# Substitutions in a nanobody designed against a DUF971 protein

The target was a DUF971 domain-containing protein from a Chloroflexota bacterium, represented by this sequence, which may be a single domain: MMEITWEDGTRSTYSGEQLRWACPCAECRGEAGMAGRLSRVKSLSDAELKIRDVTLVGQYALQIAFESGHATGIYTFSLLRHLMT

The starting binder was a 125-residue nanobody: QVQLQESGGGLVQPGGSLRLSCAASGFTDSILLVGWFRQAPGKEREFVAASSWSGDDTNYADSVKGRFTISTDNAKNTVYLQMNSLNSGDTAVYYCAATSISGPGYGRPNFYAYWGQGTQVTVSS

Predicted complex (target, then binder):
């Protein structure tokens, strides 16, 4: 689980599964009319869904690494705020 | 914006004790985790201790377990590091850090958005 407290006082909680399926990297989401890897699979292993590390990228985004070794997703705070439910 | 200011560093003999303080100001309601890191000359900044801002959850580097205690005083927006049984390997600049994120990776400096200026601790005979 990952948690963020925003400057307006709201809090959001993110599961590894939510973040993995929302990964914004080109491999996962696709680009230039090509379907991404995640649109071509129905499920992911436990290691692919488990957060290993969270790292700040500037003051703008988080890099989220998964236990599988997948770490190419750069999640902007705008994206993370959009994913709130 | 969160601002952090360390104090309490100094010169101490081996086996001695020091208590470091870190005063937080600004949007402190956004803080989820606080921590202490240290950096000796020529080395990378290393993890010492971390605590939830509420004080309910603490973690320590193996090299300081049993000797150092992190604590918080939310009424004063202050985090402390009690350092006992100091040895020469504890000589470093100590940095207070804070973040609005909770999750895996709290032992890495790149997990923390806010940093103090550092306070020197020197352990020498």

Both chains are numbered sequentially, so nanobody positions do not follow a standard antibody scheme. Every complex described here was modeled, and every binding outcome is a prediction, not a measurement.

The site consisted mainly of strands, in the target's N-terminal stretch around E3 to T5 and in a second stretch from I51 to L56. The binder's CDR3 hydrogen-bonded to both through its backbone, pairing S100 with target T5, S102 with E3, P104 with V54 and N110 with L56. Among the binder's side chains, I101 lay against target L56 and L62, F111 against V54, and L32 of CDR1 against E3, I4 and T5. Binder R108 formed a salt bridge with target D53.

Each mutant was compared with the baseline, meaning the best design up to that point.

## 1. S102F and Y112F

Binder S102 made a backbone hydrogen bond with target E3, while Y112 grazed target L56. Replacing both with phenylalanine was predicted to be severely damaging.

The mutant had no reliable binding pose. Each substitution removed a hydroxyl, and S102F also added a bulky ring beside the paired backbones. Either could have been responsible.

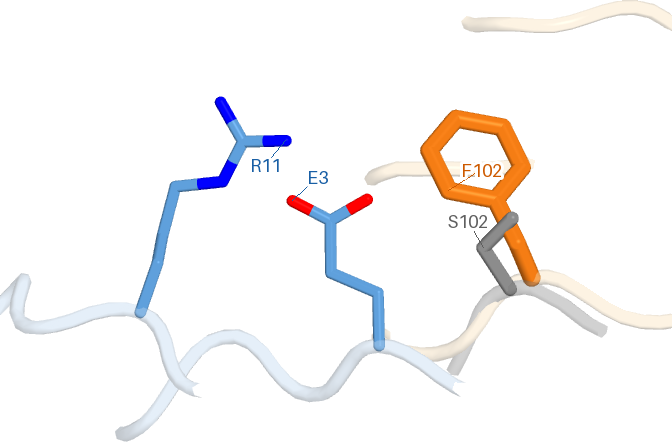
S102F is overlaid on the earlier design's pose near target E3 and R11, with the old side chain gray, the new one orange and target residues blue. Here and below, any dashes link polar atoms that lie close in one sampled model; the discussion ignores those that don't recur across predictions.

## 2. G105Y

Binder G105, in CDR3, lightly touched target R52 and D53. Tyrosine here was predicted to be highly damaging.

The complex could no longer be modeled with confidence. Glycine needs little room and permits backbone angles that other residues resist, so tyrosine may have crowded the target or distorted the loop just after P104.

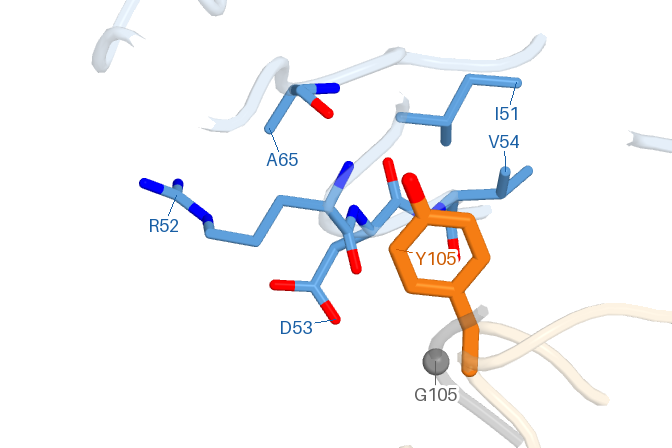
G105Y is overlaid on the earlier design's pose beside target I51, R52, D53, V54 and A65.

## 3. L32F and S100A

Binder L32 rested against target E3, I4 and T5, and the backbone of S100 bonded to T5. The prediction for this pair of substitutions was strongly damaging.

No dependable pose emerged. Alanine can make the same backbone bonds as serine, which puts some suspicion on the larger, rigid ring at 32, although the lost hydroxyl could also have mattered.

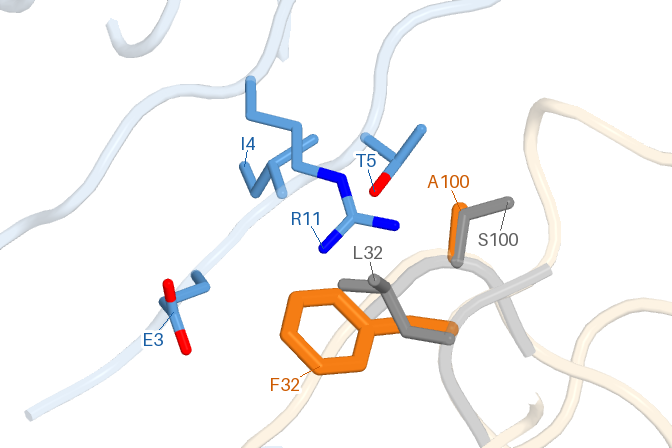
L32F and S100A are shown with target E3, I4, T5 and R11.

## 4. G103A

Binder G103 made only glancing contact with target M1. Adding a methyl group was predicted to be advantageous, and the mutant became the baseline.

A103 nestled against target M2 and V54. Nearby, binder I101 exchanged its packing on L56 for M2, and S30 settled against T5. The methyl probably filled a small hydrophobic gap between the two target stretches, and it may also have steadied the loop.

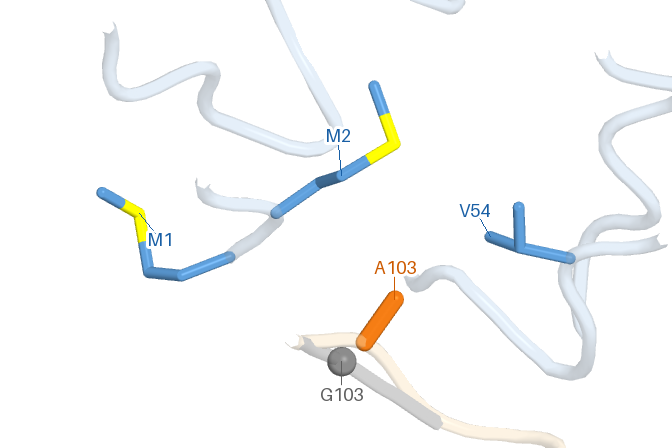
G103A is shown with target M1, M2 and V54.

## 5. S102R and R108H

Binder S102 was paired with the backbone of target E3, and R108 both lay against D53 and formed a salt bridge with it. Together the substitutions were predicted to be tolerated, with no real gain, so the baseline stayed.

R102 kept the backbone bond, while H108 lost D53 and only brushed T55. The salt bridge thus appeared dispensable, unless the new arginine compensated for it.

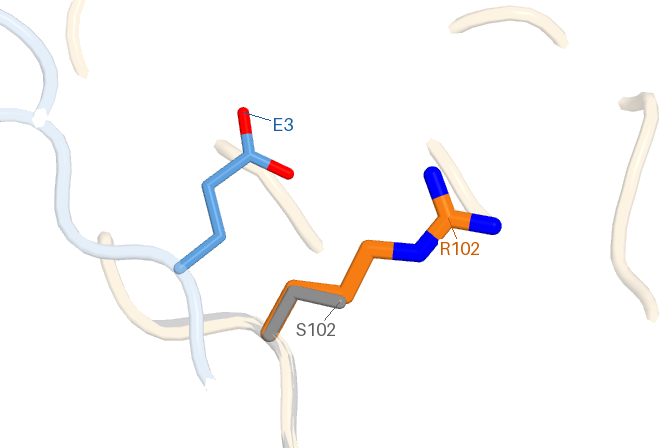
S102R is shown beside target E3.

## 6. D29S and S30G

In CDR1, binder D29 had no consistent target contact, while S30 leaned on target T5. This mutant was predicted to be advantageous, and both substitutions were carried forward.

S29 and G30 each just reached T5, and binder I101 gained packing against target F77. These contacts offered no clear explanation. Removing a negative charge near a stretch bearing E3 and E7 might have helped, as might a more flexible CDR1.

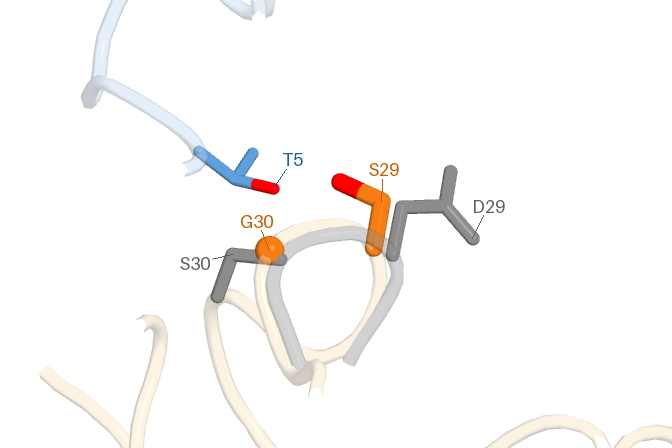
S30G and D29S are shown with target T5.

## 7. G105N and F111W

Binder G105 skimmed target R52, D53 and V54, and F111 sat against V54. Enlarging both was predicted to do severe damage.

The mutant lacked a credible pose. The result agreed with G105Y in suggesting a need for glycine at 105, but the larger tryptophan ring could equally have disturbed the fit at V54.

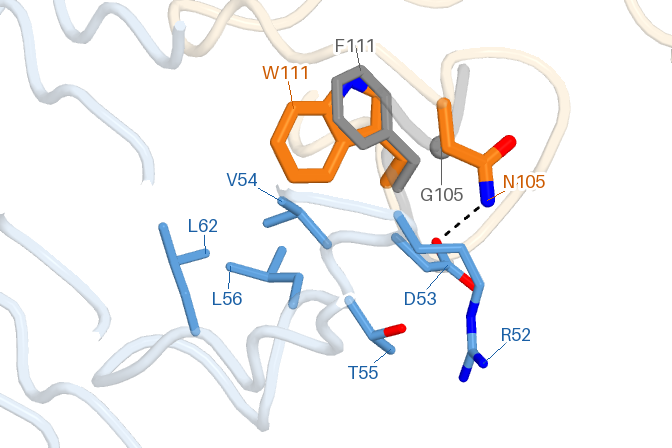
G105N and F111W are shown with target R52, D53, V54, T55, L56 and L62.

## 8. S29R and N110T

Binder S29 had slight contact with target T5. N110 lay along target T55 and hydrogen-bonded to L56 through its backbone. The two substitutions were predicted to be neutral and were not kept.

R29 brushed T5 and R11. T110 retained the backbone bond but lost the packing on T55, and binder I101 lost F77. The backbone at 110 seemed to matter more than the particular side chain.

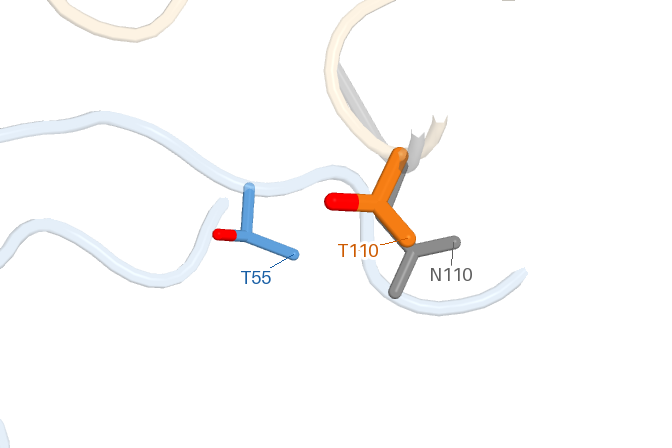
N110T is shown beside target T55.

## 9. T99S and A103F

Binder T99 made no lasting contact with the target, whereas A103 fitted against target M2 and V54. A heavily damaging effect was predicted for the pair.

No trustworthy pose remained. A space suited to a methyl group was probably too small for a phenyl ring, though an effect of T99S on the base of CDR3 could not be excluded.

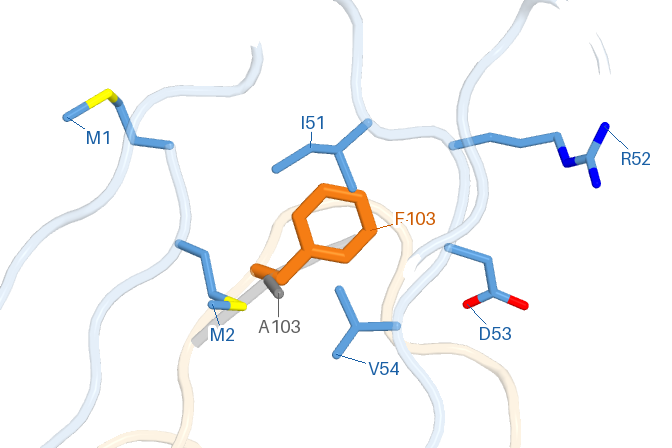
A103F is shown among target M1, M2, I51, R52, D53 and V54.

## 10. A103G

This substitution restored the original glycine, removing the binder methyl that touched target M2 and V54. It was predicted to be very damaging.

G103 only grazed M1 and M2, and binder I101 lost its packing on M2 and F77. Tested alone in both directions, alanine was favored over glycine each time, which supported the idea that its methyl filled a gap.

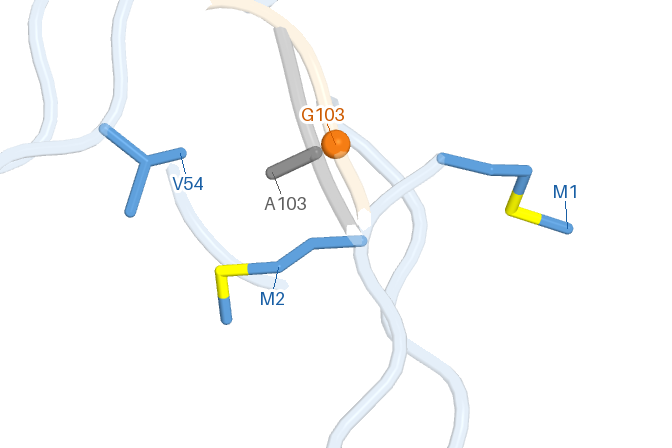
A103G is shown with target M1, M2 and V54.

## 11. L33T and D57S

Neither binder L33, in CDR1, nor D57, in CDR2, was in steady contact with the target. Changing them together was predicted to be advantageous, and this mutant became the baseline.

The new residues also stayed clear of the target, and binder I101 lost its packing on M2 and F77, so the contacts did not explain the gain. An indirect effect on loop shape or overall charge was possible.

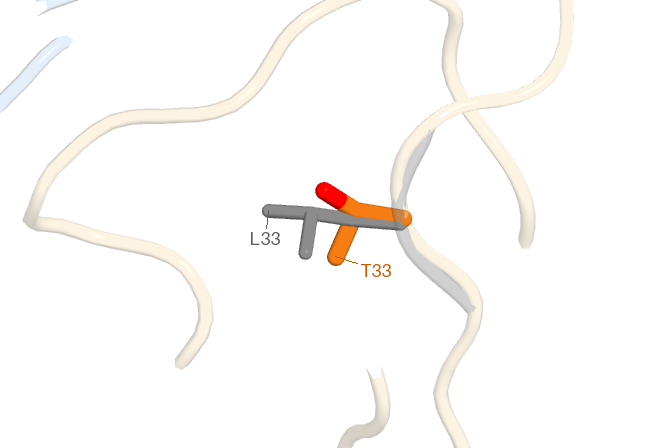
L33T is shown with no target residue near enough to be drawn.

## 12. I101H

Binder I101 packed against target L62. Histidine in its place was predicted to be severely damaging.

The model gave no convincing pose. A flat, polar ring was probably a poor replacement for a branched hydrocarbon in such nonpolar surroundings.

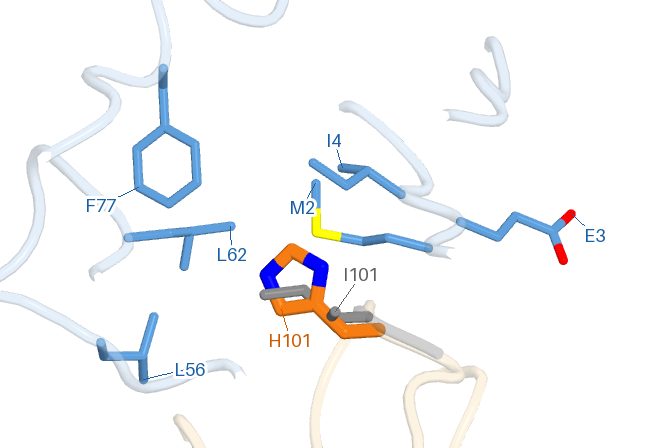
I101H is overlaid on the earlier design's pose among target M2, E3, I4, L56, L62 and F77.

## 13. L32V and Y112H

Binder L32 covered target E3, I4 and T5, while Y112 lay at the edge of L56. In the prediction, these substitutions were strongly damaging.

The shorter V32 merely brushed T5 and R11. H112 kept a light touch on L56, and binder I101 regained M2. Lost packing at 32 was the most visible cause, and with mutant 3 it suggested that leucine had a suitable size and shape. Both mutants, however, carried a second substitution.

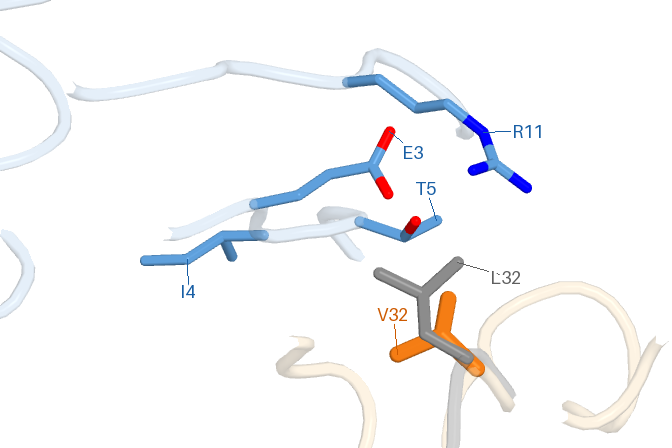
L32V is shown with target E3, I4, T5 and R11.

## 14. R108A and Y112K

Binder R108 held the salt bridge to target D53, and Y112 touched L56 only lightly. This combination was predicted to be highly damaging.

No pose could be assigned with confidence. Because mutant 5 had tolerated losing the salt bridge, Y112K was the likelier cause. Tyrosine may have supported the shape of CDR3, although it was never changed alone.

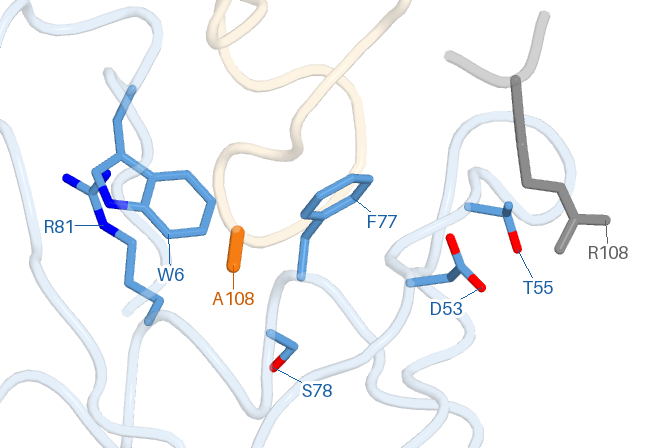
R108A is overlaid on the earlier design's pose near target W6, D53, T55, F77, S78 and R81.

## 15. I101K

Lysine replaced the binder isoleucine that lay against target L62. Severe damage was predicted.

The mutant had no well-defined pose. Burying a charge among hydrophobic side chains is costly, and together with I101H this suggested that the position needed a nonpolar residue.

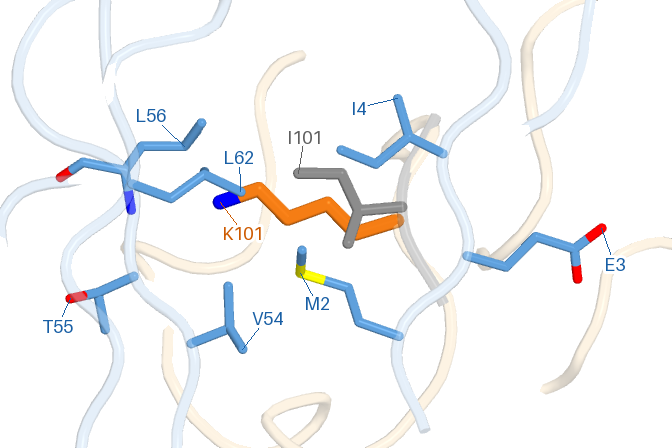
I101K is overlaid on the earlier design's pose among target M2, E3, I4, V54, T55, L56 and L62.

## 16. S102N and R108T

Binder S102 supplied the backbone bond to target E3, and R108 the salt bridge to D53. These substitutions were predicted to be tolerated, but brought no improvement and were set aside.

N102 preserved the backbone bond and added a hydrogen bond to E3, while T108 only skimmed T55. As in mutant 5, a polar residue at 102 was accepted alongside loss of the salt bridge, though a gain and a loss might have canceled.

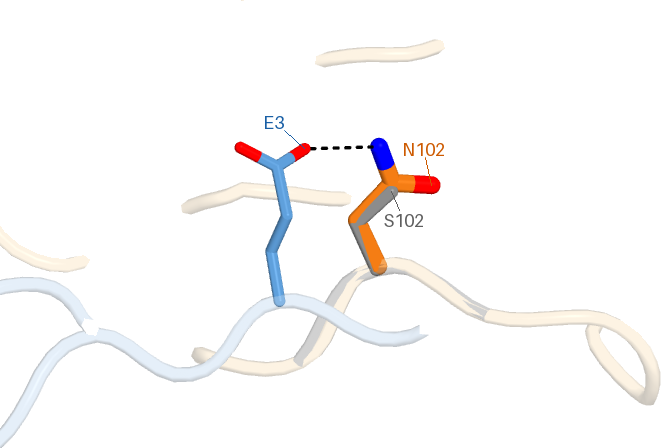
S102N is shown beside target E3.

## 17. G30S

Binder G30 had marginal contact with target T5. Restoring serine was predicted to be neutral, and the baseline kept glycine.

S30 packed against T5 again, showing that closer contact need not improve a prediction. The result also hinted that D29S had driven the gain in mutant 6, although the background had since changed.

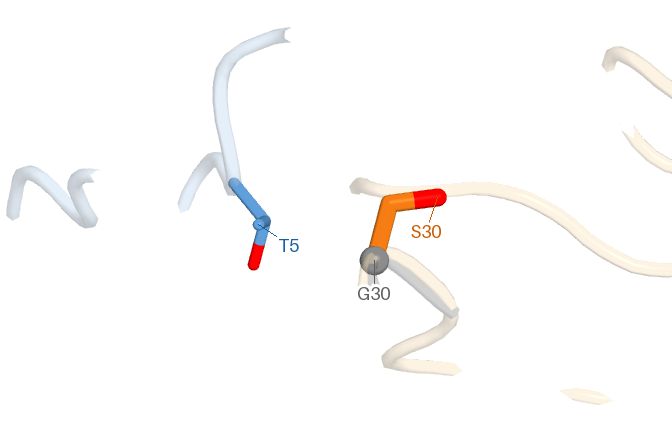
G30S is shown beside target T5.

## The best design and what the target favors

Mutant 11 was the best design overall, carrying D29S, S30G, L33T, D57S and G103A: QVQLQESGGGLVQPGGSLRLSCAASGFTSGILTVGWFRQAPGKEREFVAASSWSGDSTNYADSVKGRFTISTDNAKNTVYLQMNSLNSGDTAVYYCAATSISAPGYGRPNFYAYWGQGTQVTVSS

It was predicted to bind far better than the starting nanobody, with moderate confidence in the modeled interface. The original backbone bonds remained, and binder F27 also packed against target W6 and E7.

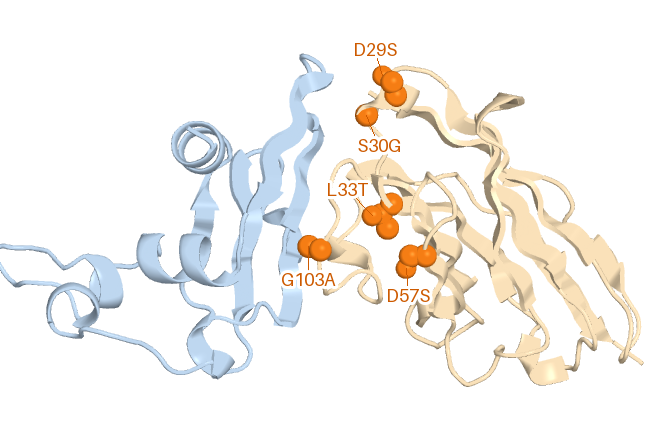
The whole final complex is shown with the target pale blue, the binder pale orange and side chains that differ from the start as orange spheres.

The predictions favored a CDR3 whose backbone at 100, 102, 104 and 110 paired with target T5, E3, V54 and L56, supported by closely fitted nonpolar side chains. The clearest preferences were alanine at 103 against target M2 and V54, isoleucine at 101 against L62, and glycine at 105. Evidence from paired substitutions also favored keeping L32, F111 and Y112.

Binder positions 102, 108 and 110 accepted other polar residues, and 30 took either glycine or serine. Removing the aspartates at 29 and 57 accompanied predicted gains, though neither change was isolated. The predictions argued against polar or charged residues at 101, added bulk at 105, and either glycine or, less certainly, a large ring at 103.